# Recognizing an aromatic patch with polar margins: a nanobody against an SMI1-KNR4 protein

This site on the SMI1-KNR4 cell-wall protein from Lentzea poses a problem of mixed chemistry. A cluster of phenylalanines lies between a largely polar helix and strands and loops bearing acids and amides. A binder has to cover the nonpolar surface while compensating nearby polar groups for the water they lose. All structures and binding effects here come from computation, not measurement.

Target sequence: MDLVDTWRALLGDVGKPAPQVDWAAVEAELGTALPADYRVLAENYPGLDIGQFLSVFHPVSSGPDEFSLREFAEQTLGNLRKLREDVPGLIPHPLHPEPGGVLPWGVTDNNDFLCWLRKGEPDEWPVVVTSVHEWWVHEGNMQSFLVGVLKREIVCPLFPDDFPDEDVVVESV

Starting nanobody: QVQLVESGGGLVQPGRSLRLSCAASGYYLSFIKLAWYRQAPGKQRELVASIGFRGRTDYADSVKGRFTISRDNGKNTVYLQMNSLKPEDTAVYYCNVDDTDYWGQGTQVTVSS

Computed backbone of the complex, before any changes:
Amino acid sequence: MDLVDTWRALLGDVGKPAPQVDWAAVEAELGTALPADYRVLAENYPGLDIGQFLSVFHPVSSGPDEFSLREFAEQTLGNLRKLREDVPGLIPHPLHPEPGGVLPWGVTDNNDFLCWLRKGEPDEWPVVVTSVHEWWVHEGNMQSFLVGVLKREIVCPLFPDDFPDEDVVVESV
Amino acid sequence: QVQLVESGGGLVQPGRSLRLSCAASGYYLSFIKLAWYRQAPGKQRELVASIGFRGRTDYADSVKGRFTISRDNGKNTVYLQMNSLKPEDTAVYYCNVDDTDYWGQGTQVTVSS
């Protein structure tokens, strides 16, 4: 099943079109190429709020009250750098733009941050989930992570037992 | 370094209102669940209200309908509007970034006639 078919089977129709993305500008601003599964997601979906719990940021904000992927990543990385400075040993990974650094792309309503771990080529990047006190690696790409979690085929230990609900709702932001 | 600074406390009569503010420096609040706690003399610190990054709120039963938590990410600030204050609301109020050790110094609220 190709990338777009998998996203549509998982997420359905959210009732709003994806904003157009200037990928060259986005990748230049972030200082890295991005994985194909995310690029296909962002070409077909706006920013997402999944189950009123898990947010996935889009490269293009939907308005002045919403954040782009870059704005989210920059603020989250700034906070992680501050925590690394204040508490030696707390952060077990490099932080983007450092080589092999984590690059945030999502957040939960419980302050879990979802990141790419930039080891290898973008399409090979695994997902890291962190509450900062706990760090967990999914050995697969972003699409496999979201499919696995939303179909209850993998268990992320940082997420509560009641996510996702049987009738999880995916909304545009 | 990271600083959380609470303000807006004071001495007020029952039935009056106060608005607490908590401003952060050195740390972005925008994507973080934020909370207000209070601690009365001789009691354990208790959660008063929380607000998620998309604005979803939760309140202790004792303050529902009287207190409103809100956030202004542009000012890196969280607020607690406290209406219909009662003597039992007397406490030091603290803001906290949920799941971190960052606490402010607190602001005293005293409700007395």

Numbering is sequential along each chain and follows no antibody scheme. Every change is made in the binder, and each variant is compared with the baseline, the best design so far.

## The helix face and the acidic margin

The changes p.Tyr27Arg/p.Tyr102His replace two rings that rest on target Leu83. Tyr27, in CDR1, also meets target Asn79, while Tyr102, in CDR3, hydrogen-bonds to target Asp86. The predicted grip loosens sharply, and no reliable pose emerges. More polar side chains probably cover the leucine poorly.

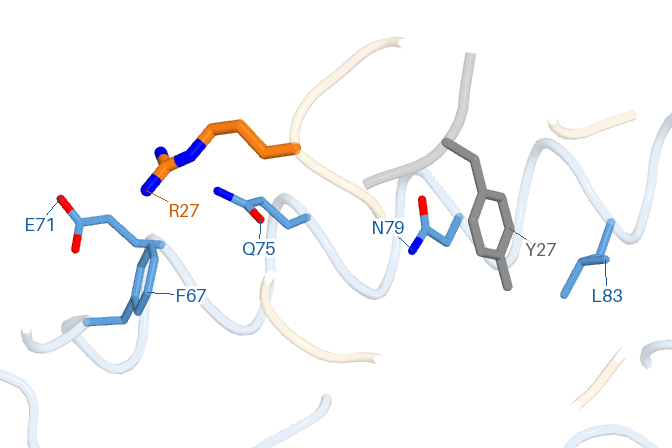
The p.Tyr27Arg change is overlaid on the earlier pose, with the old side chain gray, the new one orange, and target residues including Asn79 and Leu83 blue. Here and below, any dashes link polar atoms that lie close in one sampled model; the text goes by what most predictions agree on, which may be fewer bonds.

In p.Tyr27Lys/p.Arg54Gln, the same helix contact changes along with CDR2 Arg54, which touches target Asp49 and Val173, hydrogen-bonds to Ser55 and pairs with Glu66. Computed affinity declines steeply. The binder cannot be placed with confidence, and the lost ring, the lost charge or both may be responsible.

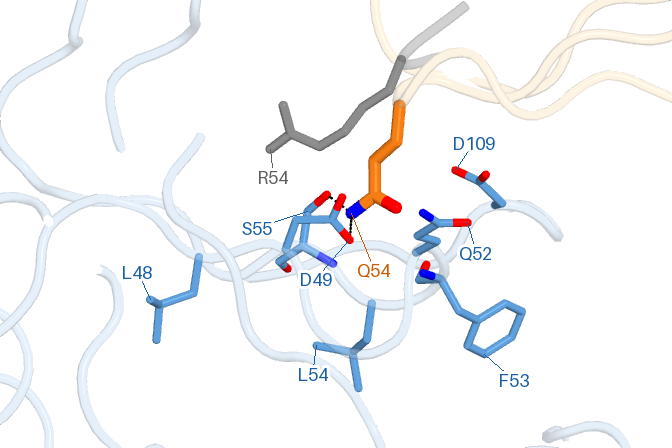
The p.Arg54Gln change appears near target Asp49, Ser55 and Asp109.

The p.Tyr28Phe/p.Phe31Trp variant alters two CDR1 rings: Tyr28 lies against target Gln75 and Asn79, and Phe31 against target Phe57, Phe67, Phe72 and Gln75. The model expects binding to fall markedly. Both new rings reach additional residues, including target Phe113, but the pose shifts and binder Tyr102 leaves target Leu83. The extra contacts seem to come at the expense of overall fit.

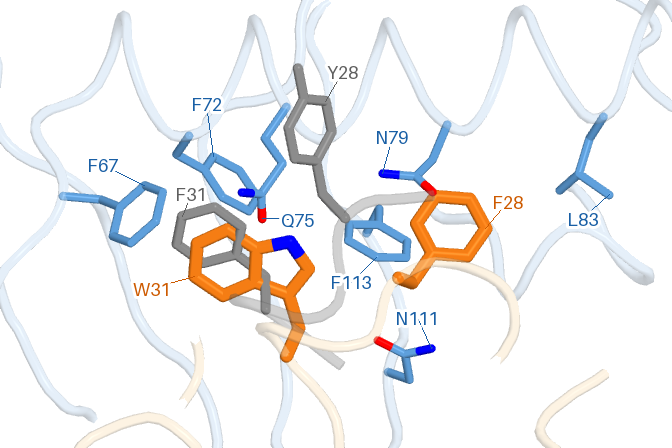
The p.Tyr28Phe/p.Phe31Trp changes appear among target Phe67, Phe72, Asn79 and Phe113.

With p.Tyr27Gln/p.Gly52Tyr/p.Arg56Asn, the tyrosine on the helix is replaced together with two CDR2 residues. Gly52 grazes target Asp109, while Arg56 forms salt bridges with target Asp49 and Asp109 and bonds to the Gln52 backbone. The modelled grip loosens greatly, leaving no dependable pose. Lost packing, lost charge pairing and crowding are all plausible causes.

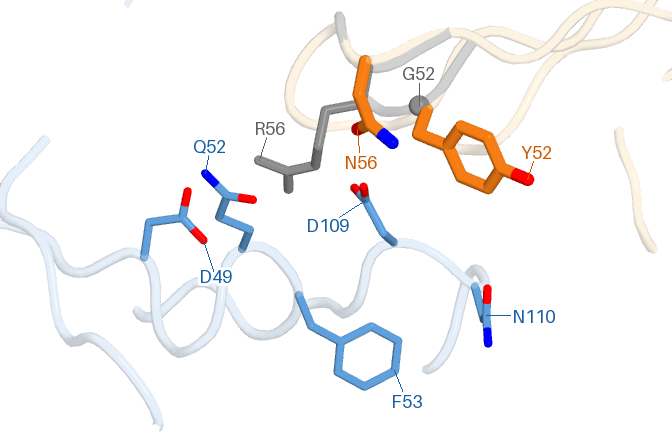
The p.Gly52Tyr/p.Arg56Asn changes are overlaid on the earlier pose beside target Asp49, Gln52 and Asp109.

The pair p.Tyr27Thr/p.Arg54Tyr again replaces the ring on target Leu83 and the partner of target Glu66. Predicted affinity declines severely, and the pose is uncertain. Threonine may be too short to cover the helix, and tyrosine offers the acids no positive charge.

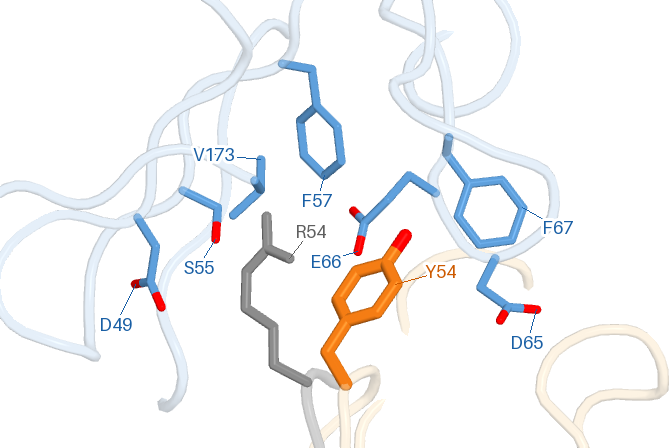
The p.Arg54Tyr change is overlaid on the earlier pose near target Asp49, Ser55 and Glu66.

## The strands and neighboring loops

In p.Lys33Asn/p.Phe53Val/p.Thr100Leu, all three binding loops change. Lys33 bonds through its backbone to target Asn111, binder Phe53 covers target Ser55, Phe57 and Val107, and Thr100 brushes target His133. The model expects binding to fall. Asn33 and Val53 gain hydrogen bonds to target Asp109, and Leu100 reaches target Leu83, but valine retains only Val107 of the ring's partners. Reduced aromatic cover, along with rearranged CDR2 salt bridges, may outweigh the gains.

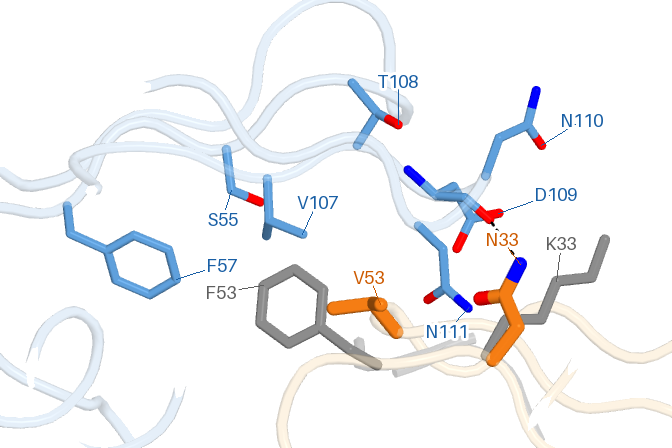
The p.Lys33Asn/p.Phe53Val changes appear with target Phe57, Val107, Asp109 and Asn111.

The p.Arg54Lys/p.Asp98Glu variant conserves both charges, at the partner of target Glu66 and at a residue whose backbone bonds to target Asn111. The predicted grip neither tightens nor loosens. Lys54 pairs with target Asp49 and keeps the Ser55 bond, while binder Arg56 loses its salt bridges and Glu98 scarcely reaches the target. One cation apparently compensates for another.

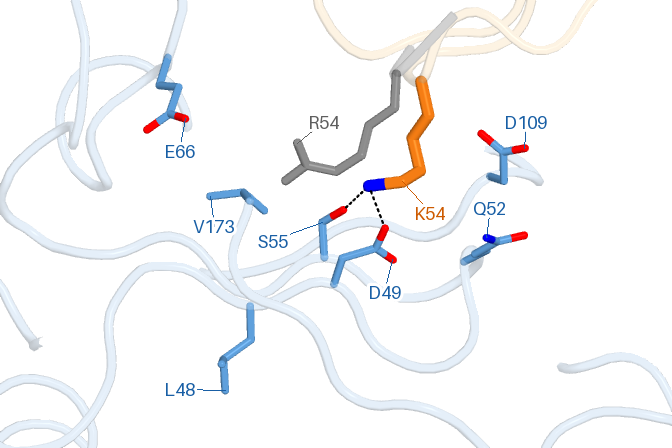
The p.Arg54Lys change appears near target Asp49, Ser55 and Glu66.

The changes p.Arg54Asn/p.Tyr102Phe remove the charge facing target Glu66 and the hydroxyl bonded to target Asp86. Computed affinity declines sharply, with no trustworthy pose. Either polar interaction could matter, since the two are not separated.

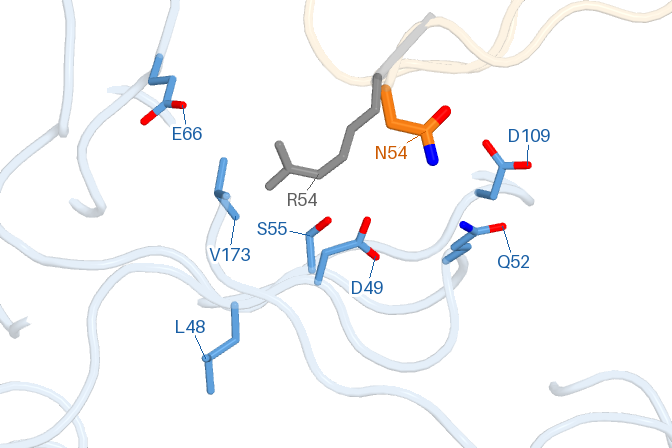
The p.Arg54Asn change appears beside target Asp49, Glu66 and Asp109.

In p.Ile32Thr/p.Lys33His, the original isoleucine skims target Asn79, Asn111 and Phe113, and the lysine makes its backbone bond to Asn111. The model expects binding to hold. His33 leans on target Asn111 without that bond, while binder Asp98 gains a hydrogen bond to the same residue, suggesting an even trade. The starting design remains the baseline.

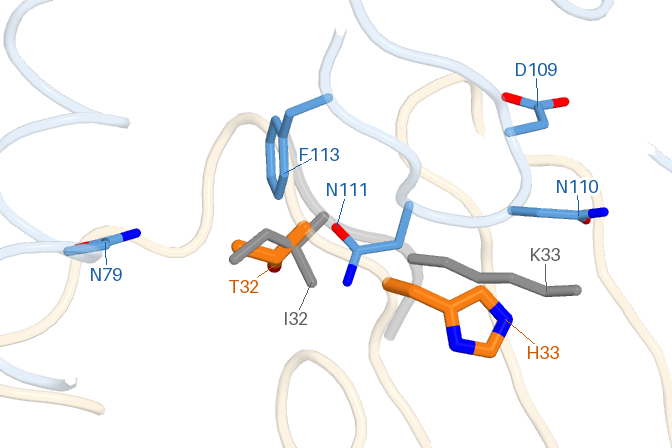
The p.Ile32Thr/p.Lys33His changes appear with target Asn79, Asn111 and Phe113.

## CDR1 between helix and loop

The p.Tyr28Ser/p.Ile32Val variant shrinks the side chain lying on target Gln75 and Asn79 and trims the lightly engaged isoleucine. Its modelled grip tightens, and both changes enter the baseline. Ser28 keeps the backbone bond to target Asn79 and adds a hydrogen bond to Gln75, while Val32 stays marginal. A small hydroxyl plausibly suits this amide-rich stretch, though the valine may contribute.

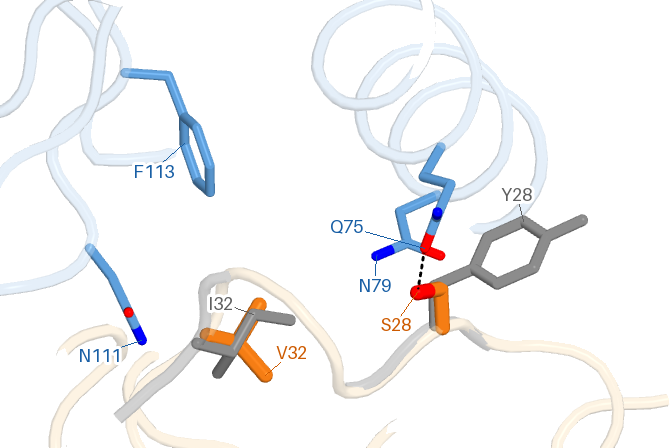
The p.Tyr28Ser/p.Ile32Val changes appear with target Gln75, Asn79 and Asn111.

The pair p.Lys33Arg/p.Asp99Asn alters residues whose backbones bond to target Asn111 and His133, respectively. Predicted affinity improves, and both changes are carried forward. Those bonds persist, Arg33 adds a salt bridge to target Asp109 and a hydrogen bond to its backbone, and Asn99 bonds to the backbone of target Asn110. A longer cation and one fewer carboxylate probably complement this acidic loop.

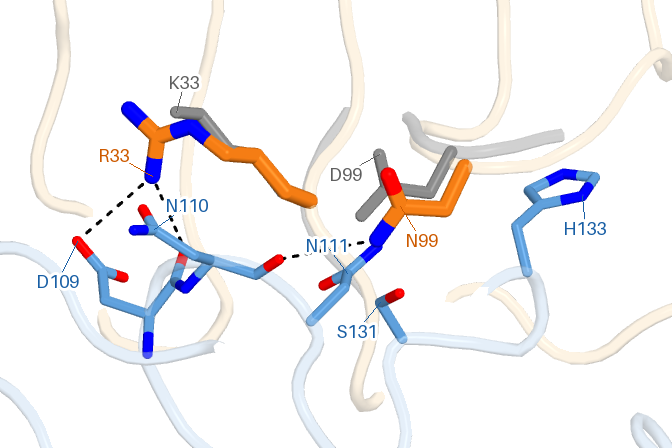
The p.Lys33Arg/p.Asp99Asn changes appear near target Asp109, Asn110 and His133.

In p.Gly52Val/p.Asn99Gly, the glycine grazing target Asp109 gains a side chain, and the asparagine bonded to target Asn110 loses one. The model expects binding to hold, so the baseline stands. Val52 presses against target Asp109, but binder Arg33 lets go of that acid and the Asn110 bond disappears. Added packing seems to offset the polar losses.

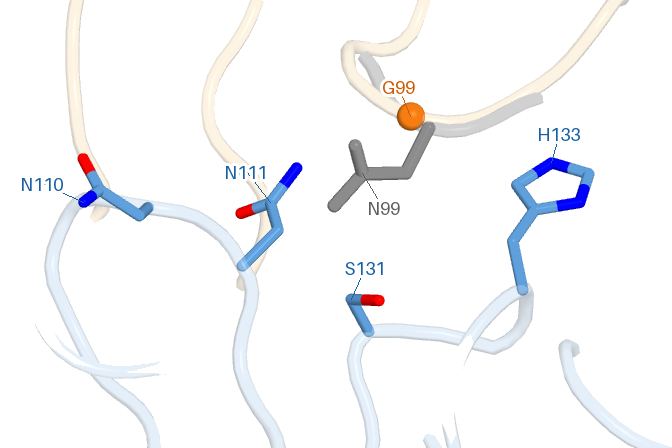
The p.Asn99Gly change appears beside target Asn110 and His133.

The changes p.Tyr27Arg/p.Arg33Lys replace the ring on target Asn79 and Leu83 and the arginine holding target Asp109. The predicted grip loosens greatly. Arg27 retains only target Asn79, Lys33 misses Asp109, and binder Tyr102 loses target Leu83 and Asp86. Because earlier baselines tolerate Lys33, uncovering the helix is probably a substantial part of the cost.

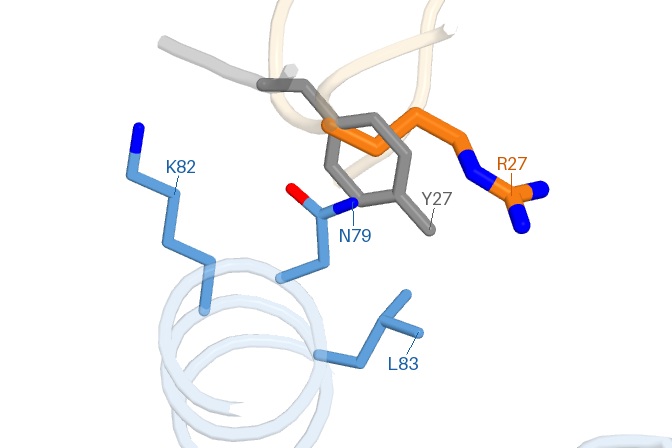
The p.Tyr27Arg change appears with target Asn79, Lys82 and Leu83.

## The aromatic patch and its rim

The p.Gly26Leu/p.Arg33Tyr/p.Phe53Leu variant alters a glycine near target Lys82, the partner of target Asp109, and the ring on target Phe57 and Val107. Computed affinity declines steeply. Leu26 reaches target Lys82, but Tyr33 gives up Asp109 and Leu53 gives up Val107. A peripheral contact apparently cannot repay these losses.

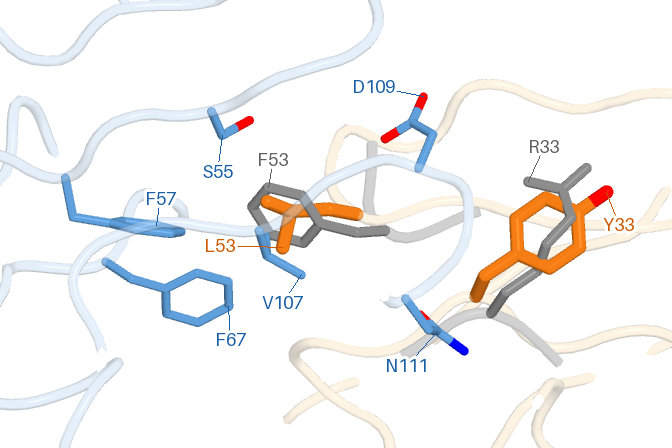
The p.Arg33Tyr/p.Phe53Leu changes appear among target Phe57, Val107 and Asp109.

In p.Ser28Thr/p.Thr100Gly, the original serine hydrogen-bonds to target Gln75, and the threonine by now rests on target Leu83. The model expects binding to fall. Thr28 touches target Gln75 without bonding, Gly100 hardly meets Leu83, and binder Asp98 and Asn99 lose bonds to target Asn111 and Asn110. The added methyl may misdirect the hydroxyl, and glycine may slacken CDR3.

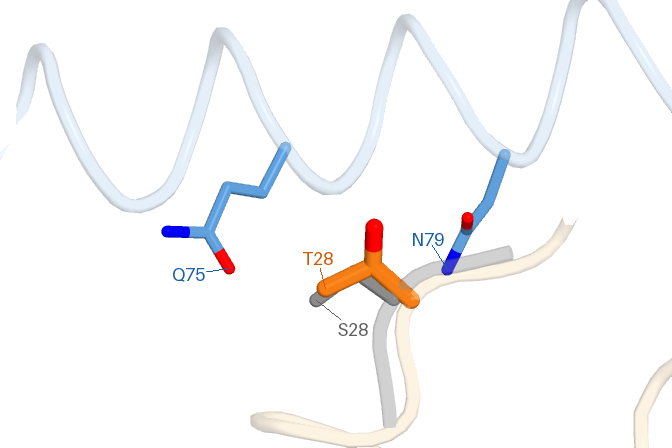
The p.Ser28Thr change appears beside target Gln75 and Asn79.

The set p.Ser30Thr/p.Gly52Ser/p.Asp98Val changes a serine bonded to target Gln75, the glycine beside target Asp109, and an aspartate whose backbone bonds to target Asn111. The modelled grip tightens, and all three join the baseline. Thr30 trades its hydrogen bond for contact with target Phe67, Ser52 bonds to Asp109, and Val98 keeps the backbone bond. Although binder Arg33 loses its salt bridge, better cover of the patch, a new hydroxyl and less negative charge may together compensate.

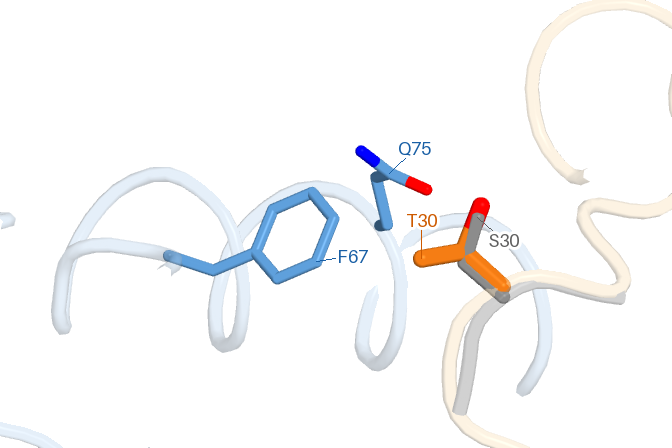
The p.Ser30Thr change appears with target Phe67 and Gln75.

In p.Ser52Thr/p.Phe53Val/p.Asp58Asn, the original serine bonds to target Asp109, the ring covers target Phe57, Phe67 and Val107, and the aspartate has no lasting partner. Predicted affinity declines. Thr52 loses the hydrogen bond, Val53 keeps only target Val107, and binder Tyr27 slips off target Leu83. Valine again seems too small for the patch, while the contacts reveal nothing about Asn58.

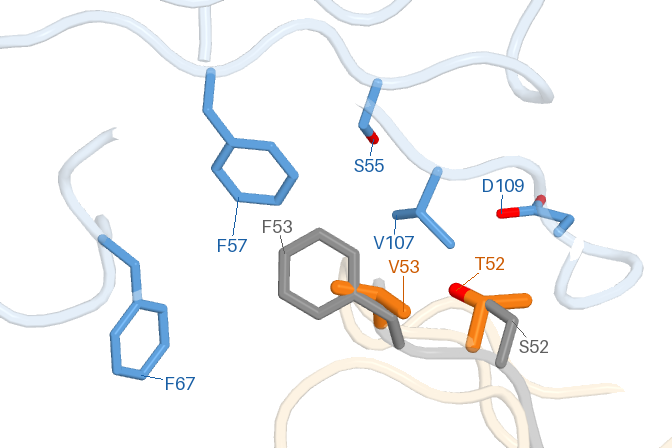
The p.Ser52Thr/p.Phe53Val changes appear near target Phe57, Phe67, Val107 and Asp109.

## The interface as a whole

The best design carries p.Tyr28Ser/p.Ser30Thr/p.Ile32Val/p.Lys33Arg/p.Gly52Ser/p.Asp98Val/p.Asp99Asn and is predicted to bind far better than the starting nanobody.

Final sequence: QVQLVESGGGLVQPGRSLRLSCAASGYSLTFVRLAWYRQAPGKQRELVASISFRGRTDYADSVKGRFTISRDNGKNTVYLQMNSLKPEDTAVYYCNVVNTDYWGQGTQVTVSS

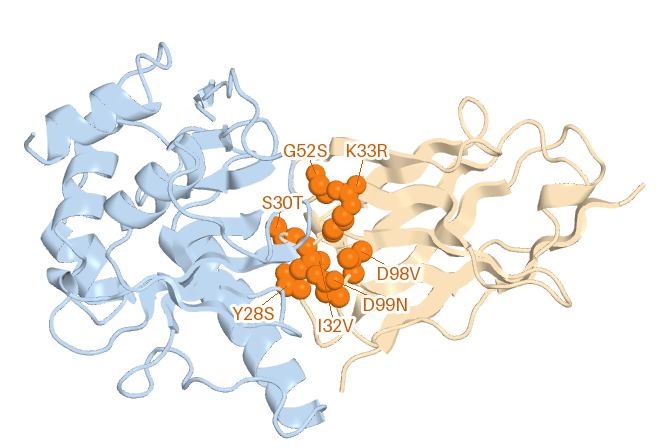
The final complex shows the target in pale blue and the binder in pale orange, with side chains that differ from the start as orange spheres.

The predictions favor aromatic cover in two places: binder Tyr27 and Tyr102 over target Leu83, and binder Phe31 and Phe53 over the patch around target Phe57 and Phe67. Around these, they favor small hydrogen-bonding side chains, with Ser28 facing target Gln75, Ser52 facing Asp109 and Asn99 facing the Asn110 backbone. The acidic margin appears to suit cations at binder positions 33, 54 and 56, together with fewer carboxylates in CDR3.

Because the changes come in groups, each preference remains an inference. The predictions disfavor variants that replace binder Tyr27 or Tyr102, neutralize position 54, make position 53 aliphatic, or add bulk that shifts the pose. Even threonine in place of Ser28 or Ser52 accompanies a lost hydrogen bond and weaker predicted binding.